# Reading a Charged and Aromatic Surface: A Nanobody Against a D-Ala-D-Ala Carboxypeptidase

The target is a D-alanyl-D-alanine carboxypeptidase from Flavobacteriales, an enzyme of a family that trims the peptide stems of bacterial cell walls. The binder is a nanobody, a single antibody domain that makes most of its contacts through three loops, CDR1, CDR2 and CDR3. Each chain is numbered sequentially from its first residue. Every structure and every outcome here is computed; nothing has been measured at the bench.

Target: MRVCAIIFFFIITTLGHSQYTKEELLGRFDPETHSDFVRIKTEYANHPNHYLRKEVAEAFYKMAQAAQRDGITLTIVSSTRNYARQKTIWENKYHKFAGTPFDRVHRILQYSSMPGTSRHHWGTDFDLNSVDPEYFNTPAGQRVYKWLRENAWKYGFFQPYTSFDDTRSSGYFEEKWHWSYKPLADLFLWAYRLMVSYDDIYGFSGAEIAKSLNVIDNYVLSILPEER

Starting binder: QVQLQESGGGLVQAGGSLRLSCAASGTISSNSKMGWYRQAPGKEREFVATIYRGGRAIYADSVKGRFTISRDNAKNTVYLQMNSLKPEDTAVYYCAVIAPPRSRFQDVIYYWGQGTQVTVSS

What chemical problem does this site pose? Its surface is a patchwork. The target offers aromatic residues (Phe97, Phe102, Tyr111, Phe164, Phe173), a basic group (Arg81, Lys93, Lys96, Arg107), acids (Asp132, Glu134, Asp165, Glu174) and a polar stretch around Ser169, Ser170 and Asn218. A binder side chain must therefore match its immediate neighbors, and a good choice in one spot may be a poor one a few residues away. Each mutant below carries two substitutions and is compared with the running best, which at first is the starting binder. Try to answer each question before reading on.

## I98P and Y110F

Is the mutant with I98P and Y110F an upgrade? No, a predicted downgrade. Both positions are in CDR3. In the running best, Ile98 lightly touches the target's Gln110 and Phe173, and Tyr110 lightly touches Arg107 and Gln110. The model gives no trustworthy placement for either new side chain. Contacts this slight don't explain the result, and the pair can't be separated. The running best is unchanged.

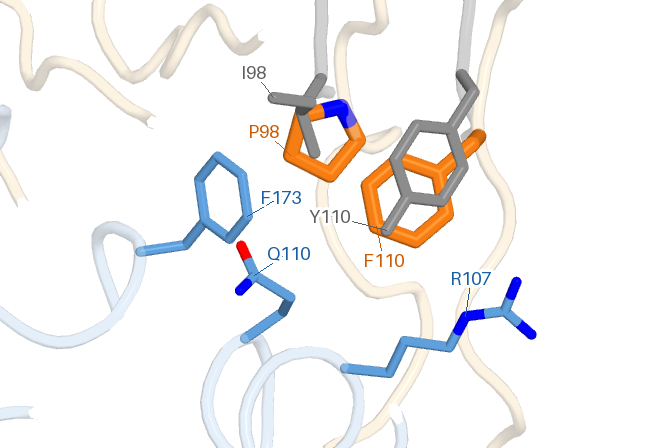
I98P and Y110F in the binder, near the target's Arg107, Gln110 and Phe173, with old side chains in gray, new ones in orange and target residues in blue. Each close-up shows one of several predicted models, with close polar atoms joined by dashes; only those that persist from model to model count as bonds in the text.

## S103T and R104Y

Can the S103T and R104Y mutant out-bind the running best? No, it is predicted to tie. In CDR3, Thr103 settles against the target's Asp132, which Ser103 only grazed. Arg104 sat near the like-charged Arg81, rested on Val131 and made a backbone hydrogen bond to Lys93. Tyr104 keeps Val131, adds Tyr111 and makes its backbone bond to Asp132 instead. The gains and losses plausibly cancel. Neither substitution is carried forward.

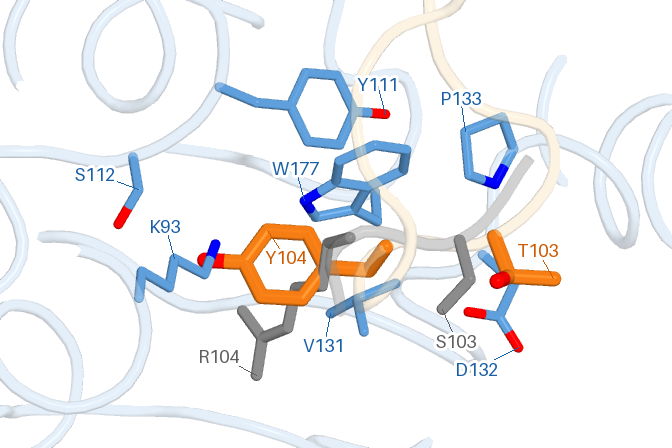
S103T and R104Y in the binder, near the target's Lys93, Tyr111, Ser112, Val131, Asp132, Pro133 and Trp177.

## P101I and R104K

Choose one label for P101I with R104K: beneficial, detrimental, or neutral. Detrimental, and by a large predicted margin. Pro101, in CDR3, rests on the target's Tyr111 before the change, while Arg104 has the contacts just described. Neither replacement gets a placement worth reading. Since lysine keeps arginine's positive charge, loss of charge can't be the explanation; beyond that, the cause stays open. The running best stands.

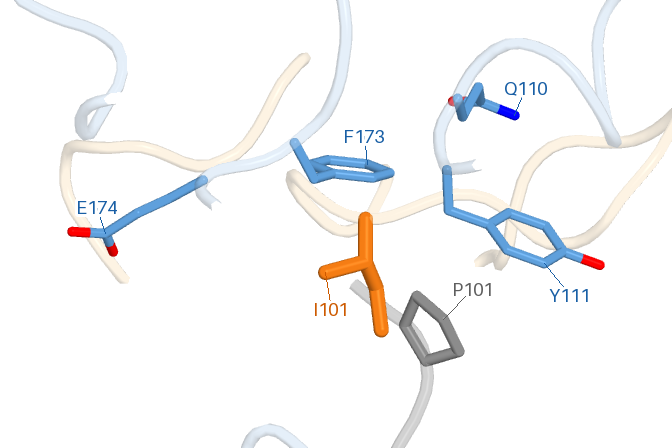
P101I in the binder, laid onto the earlier design's pose, near the target's Gln110, Tyr111, Phe173 and Glu174.

## R53K and R56T

Is it true that R53K with R56T would leave binding to the target unaffected? Yes, essentially unaffected, by prediction. Both residues are in CDR2. Arg53 rested on the target's Phe164 and Asp165; Lys53 only grazes Phe164. Arg56 lay against Ser169 and Ser170 and hydrogen-bonded to Asn218; Thr56 gives up Asn218 but stays on both serines and hydrogen-bonds to Ser169. A small polar side chain probably suits those polar serines well enough to offset the loss. The pair is not adopted.

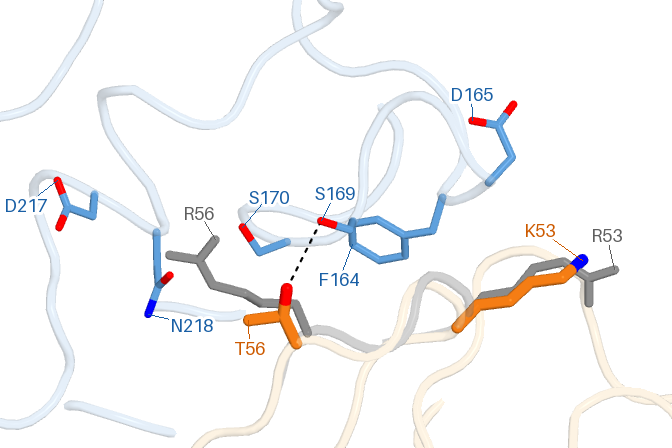
R53K and R56T in the binder, near the target's Phe164, Asp165, Ser169, Ser170, Asp217 and Asn218.

## P100H and P101M

Is it true, as my colleague thinks, that the P100H and P101M mutant binds the target more poorly than the running best? I would value your opinion. Yes, your colleague is right: the predicted drop is large. These CDR3 neighbors start with Pro100 on the target's Phe173 and Pro101 on Tyr111. The model can't place either replacement dependably. One inference is that histidine, being more polar than proline, is a poorer partner for Phe173, but methionine changed at the same time. Both prolines stay.

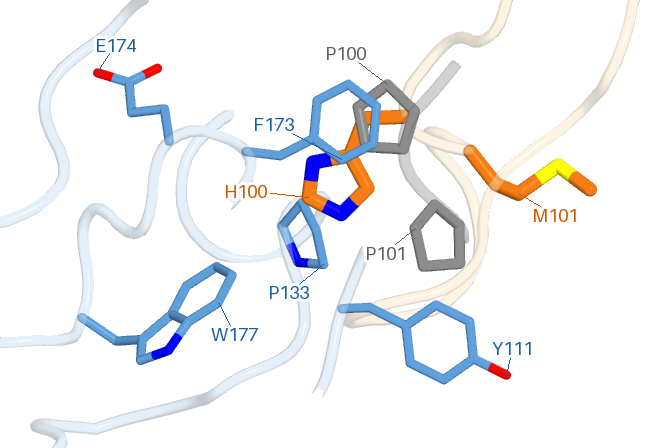
P100H and P101M in the binder, near the target's Tyr111, Pro133, Phe173, Glu174 and Trp177.

## K33L and Q106R

May I ask you to tell me whether the K33L and Q106R mutant binds the target less or more avidly than the running best? More avidly, and by a large predicted margin. In CDR1, Lys33 hydrogen-bonded to the target's Gln110 and lay against Gln110, Phe164 and Phe173. Leu33 keeps only Phe173. In CDR3, position 106 trades a backbone hydrogen bond to Tyr111 for a light touch there. On paper, contacts are lost; perhaps a nonpolar leucine is simply more at home beside phenylalanine than a charged lysine. The two substitutions arrive together, so neither earns sole credit. Both are carried forward, and this mutant becomes the running best.

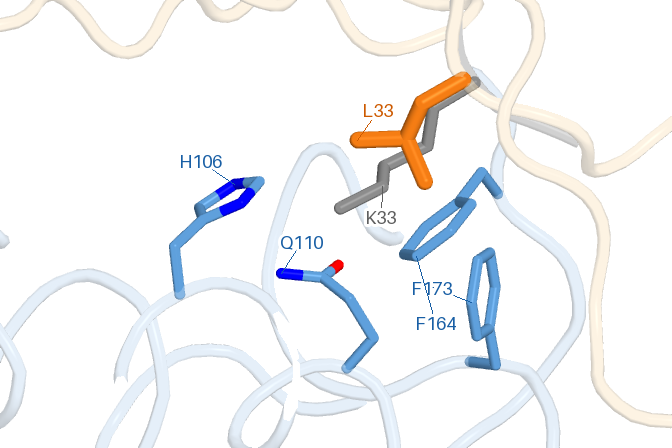
K33L in the binder, near the target's His106, Gln110, Phe164 and Phe173.

## I58R and R104A

Is the mutant with I58R and R104A an upgrade? No, a large predicted downgrade. In CDR2, Ile58 barely met the target; Arg58 gains hydrogen bonds to Ser170 and to the backbone of Asp217, plus a salt bridge with Glu226. In CDR3, Ala104 swaps Val131 for Asp132. The whole pose shifts too, and binder Phe47 loses Phe102. The new contacts look attractive, so they don't explain the fall: a richer local network is no guarantee of a better predicted complex. The running best keeps Ile58 and Arg104.

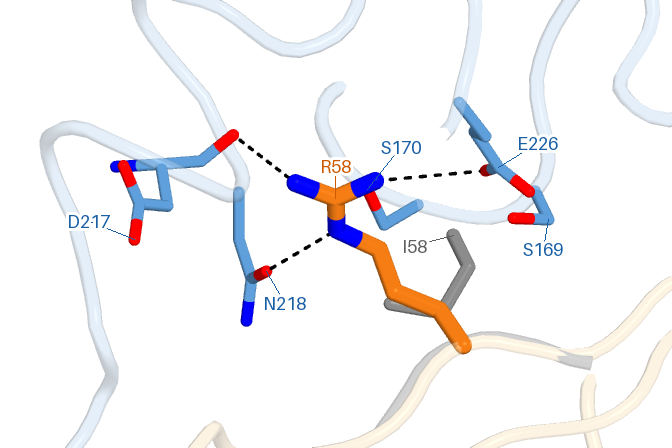
I58R in the binder, with the old binder laid onto the new pose, near the target's Ser169, Ser170, Asp217, Asn218 and Glu226.

## N31S and R106Q

Can the N31S and R106Q mutant out-bind the running best? No, it is predicted to fall short. In CDR1, Asn31 rests on the target's Ser163 and hydrogen-bonds to the backbone of Phe164. The smaller Ser31 only brushes Phe164, Phe173 and Glu174. In CDR3, R106Q restores the starting residue, and both versions graze Tyr111. The lost hydrogen bond at position 31 is a plausible contributor, though the return to glutamine may matter as well. Neither substitution is kept.

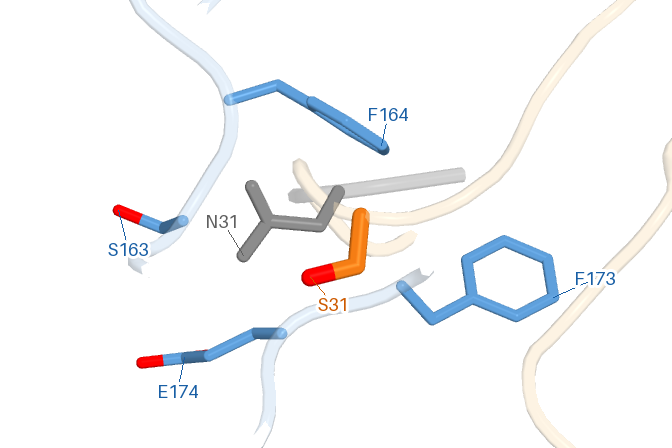
N31S in the binder, near the target's Ser163, Phe164, Phe173 and Glu174.

## S30N and P101K

Choose one label for S30N with P101K: beneficial, detrimental, or neutral. Beneficial, by prediction. In CDR1, Ser30 had no lasting contact, whereas Asn30 hydrogen-bonds to the target's Asp165 and rests on it. In CDR3, Lys101 gives up Pro101's contacts with Tyr111 and Phe173 and finds no steady replacement. Nearby, Asn31 moves to Phe173 and Glu174. A polar side chain beside an acid is a sensible match and may account for the gain, but the pair was tested only together. Both are carried forward into a new running best.

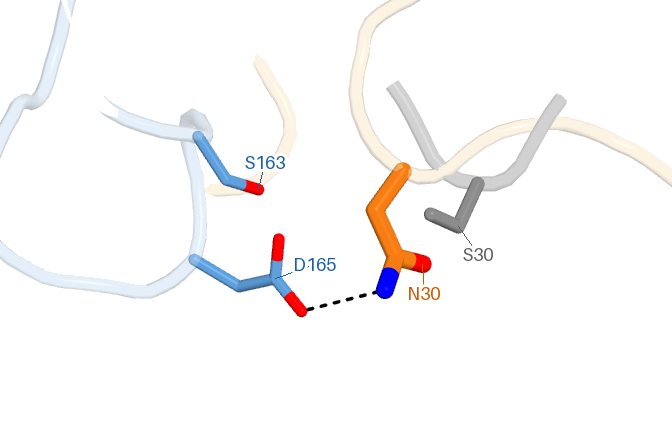
S30N in the binder, near the target's Ser163 and Asp165.

## N30Q and Y110N

Is it true that N30Q with Y110N would leave binding to the target unaffected? No, binding would drop, according to the model. In CDR1, the longer Gln30 leaves the target's Asp165 and hydrogen-bonds to the backbone of Phe164 instead. At the end of CDR3, Tyr110 rested on Arg107, and Asn110 has no stable contact. Binder Arg106 also loses its backbone bond to Lys93. The smaller, non-aromatic Asn110 probably can't fill tyrosine's place, though Gln30 may share the blame. The running best keeps Asn30 and Tyr110.

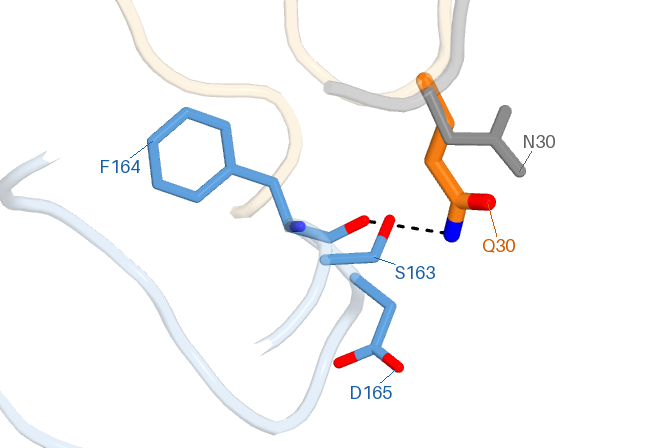
N30Q in the binder, near the target's Ser163, Phe164 and Asp165.

## R53H and F105Y

Is it true, as my colleague thinks, that the R53H and F105Y mutant binds the target more poorly than the running best? I would value your opinion. No, predicted binding is comparable. In CDR2, Arg53 leaned on the target's Asp165, and His53 touches nothing steadily. In CDR3, Phe105 lay against Lys93, Lys96 and Phe97 with a backbone hydrogen bond to Lys93; Tyr105 only skims Lys93. Elsewhere, binder Glu44 and Phe47 gain hydrogen bonds to Thr100 and Asp103, which may compensate. The running best doesn't change.

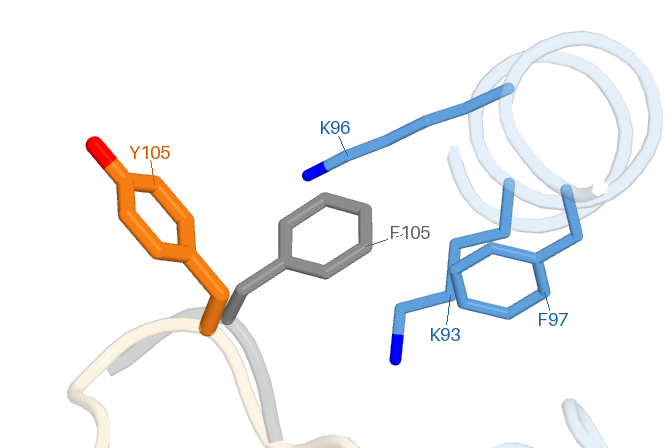
F105Y in the binder, near the target's Lys93, Lys96 and Phe97.

## N31Y and K101L

May I ask you to tell me whether the N31Y and K101L mutant binds the target less or more avidly than the running best? Less avidly, with a large predicted loss. In CDR1, Asn31 touched Phe173 and Glu174 and hydrogen-bonded to the backbone of Glu174. Tyr31 still hydrogen-bonds to Glu174 but moves from Phe173 to Ser163. In CDR3, residue 101 lacks a steady contact either way. Tyrosine's bulk may fit poorly in asparagine's place, but K101L can't be cleared. Both are dropped.

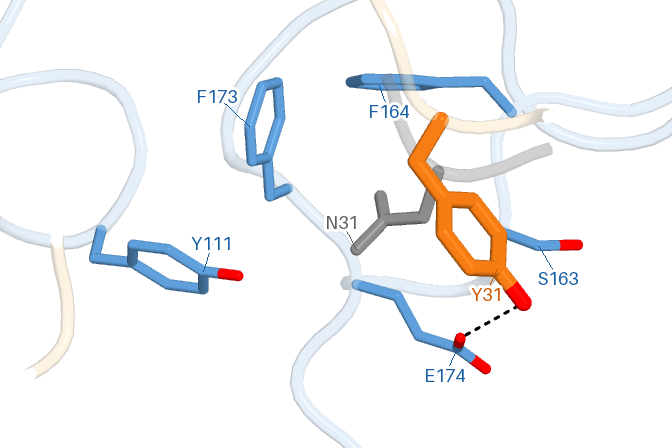
N31Y in the binder, near the target's Tyr111, Ser163, Phe164, Phe173 and Glu174.

## P100K and D107W

Is the mutant with P100K and D107W an upgrade? No, a large predicted downgrade. Both residues are in CDR3. Pro100 rests on the target's Phe173; binder Asp107 lies against Phe97 and forms a salt bridge with the target's Arg107. Neither new side chain is placed reliably. Still, tryptophan has no negative charge to offer Arg107, and a charged lysine is an unlikely match for Phe173. Either could contribute. The running best stands.

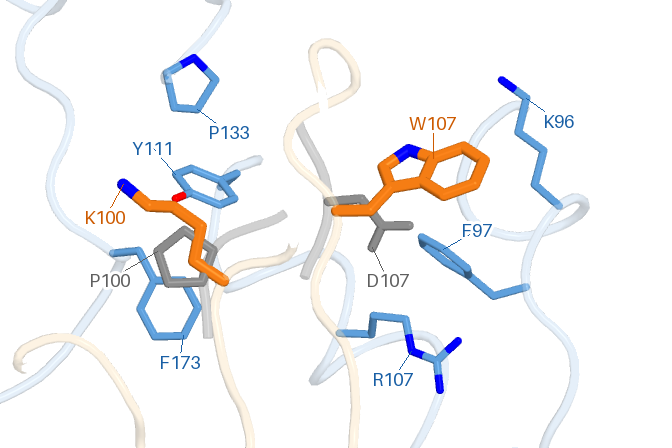
P100K and D107W in the binder, near the target's Lys96, Phe97, Arg107, Tyr111, Pro133 and Phe173.

## S103R and D107K

Can the S103R and D107K mutant out-bind the running best? No, it falls far short in the prediction. In CDR3, Arg103 only brushes the target's Glu134. Lys107 loses both Phe97 and the salt bridge with the target's Arg107, keeping a faint touch on Tyr111. Binder Arg102 also loses its salt bridge with Glu134. Putting a positive charge where a negative one faced arginine is a likely part of the problem, though S103R came along with it. Ser103 and Asp107 remain.

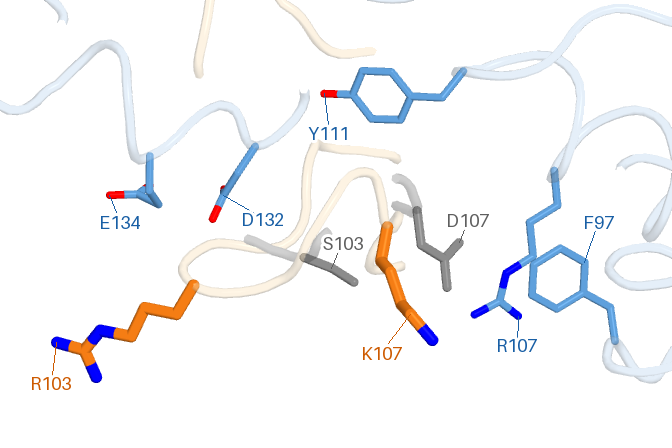
S103R and D107K in the binder, near the target's Phe97, Arg107, Tyr111, Asp132 and Glu134.

## A99Y and R106Y

Choose one label for A99Y with R106Y: beneficial, detrimental, or neutral. Detrimental, by prediction. Both positions are in CDR3. Tyr99 only skims the target's Phe173, as Ala99 did. Tyr106 keeps the backbone bond to Lys93 and the contacts with Tyr111 and Val131, but leaves Trp177. Binder Phe47 and Lys64 even gain contacts, so the interface as a whole doesn't clearly explain the decline. The running best keeps Ala99 and Arg106.

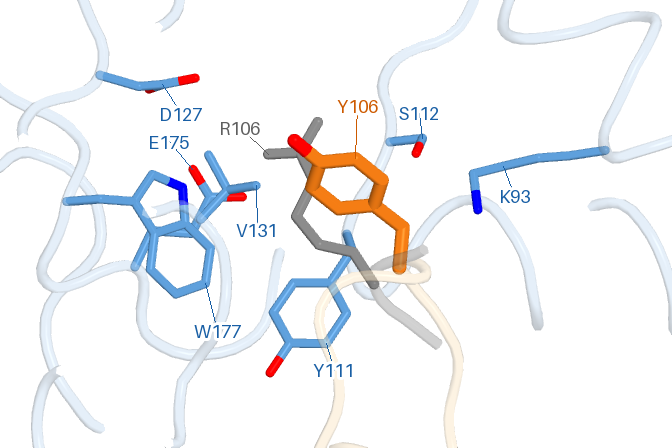
R106Y in the binder, near the target's Lys93, Tyr111, Ser112, Asp127, Val131, Glu175 and Trp177.

## R53I and R102S

Is it true that R53I with R102S would leave binding to the target unaffected? No, binding would rise, the model predicts. In CDR2, Ile53 leaves the target's Asp165 for Phe164, a natural partner for a nonpolar side chain. In CDR3, Ser102 gives up Arg102's salt bridge with Glu134, still rests on that residue, and gains a hydrogen bond to Asp132. Phe47 regains His106 and a backbone bond to Asp103. The better match at Phe164 may help, but the pair can't be divided. Both substitutions are carried forward.

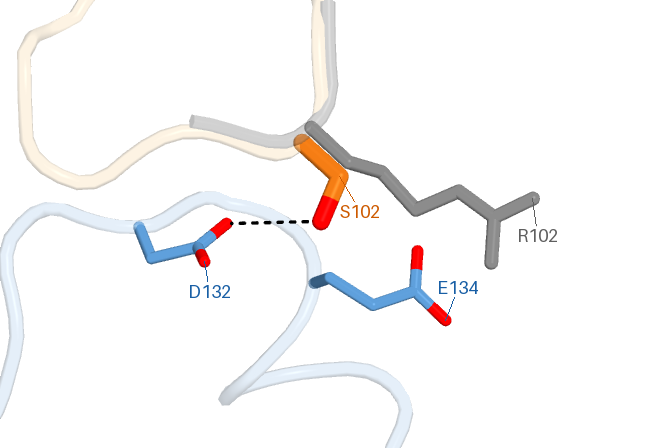
R102S in the binder, near the target's Asp132 and Glu134.

## The overall best design

The overall best is this mutant, which combines S30N, K33L, R53I, P101K, R102S and Q106R. Its predicted binding is far better than the starting binder's.

Final binder: QVQLQESGGGLVQAGGSLRLSCAASGTISNNSLMGWYRQAPGKEREFVATIYIGGRAIYADSVKGRFTISRDNAKNTVYLQMNSLKPEDTAVYYCAVIAPKSSRFRDVIYYWGQGTQVTVSS

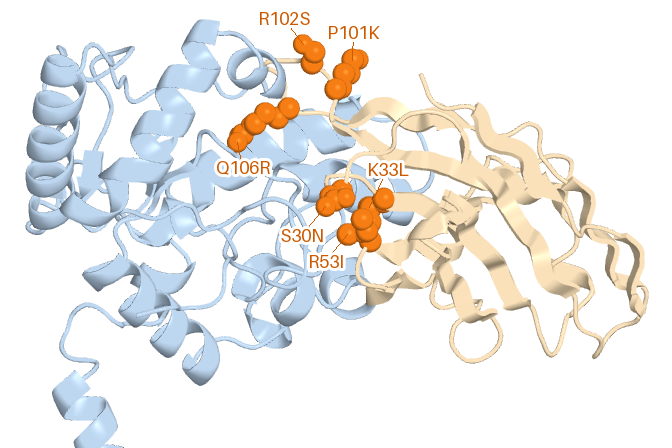
The whole final complex, with the target in pale blue, the binder in pale orange and the side chains that differ from the start as orange spheres.

## What this target wants from a binder

The predictions favor matching each patch on its own terms. Around the target's Phe164 and Phe173, they favor nonpolar side chains: Leu33, Ile53 and Pro100. Position 53 is forgiving, since lysine and histidine there came in mutants that merely tied. Position 100 looks stricter, as histidine and lysine both came with large losses, always alongside another change.

Facing the target's Arg107, the predictions favor a negative charge at position 107 and tyrosine at 110. Replacing Asp107 with tryptophan or lysine accompanied large losses, so a positive charge there is best avoided. Phenylalanine and asparagine at 110 both came with declines.

In CDR1, asparagine is favored at 30, beside Asp165, and at 31, where it reaches Phe173 and Glu174; glutamine at 30, and serine or tyrosine at 31, appeared only in weaker predictions. Serine at 102 suits the acidic pair Asp132 and Glu134, even without a salt bridge. Arginine at 106 is favored over glutamine and tyrosine. In the final model it forms a salt bridge with the target's Asp127, despite the basic Arg81 and Lys93 nearby.

Some positions resist a simple rule. At 101, lysine came with a gain while isoleucine, methionine and leucine came with large losses, yet Lys101 showed no steady contact when introduced. At 104, tyrosine came with a tie, lysine and alanine with large losses. Because substitutions always came in pairs, treat all these preferences as hypotheses worth testing one at a time.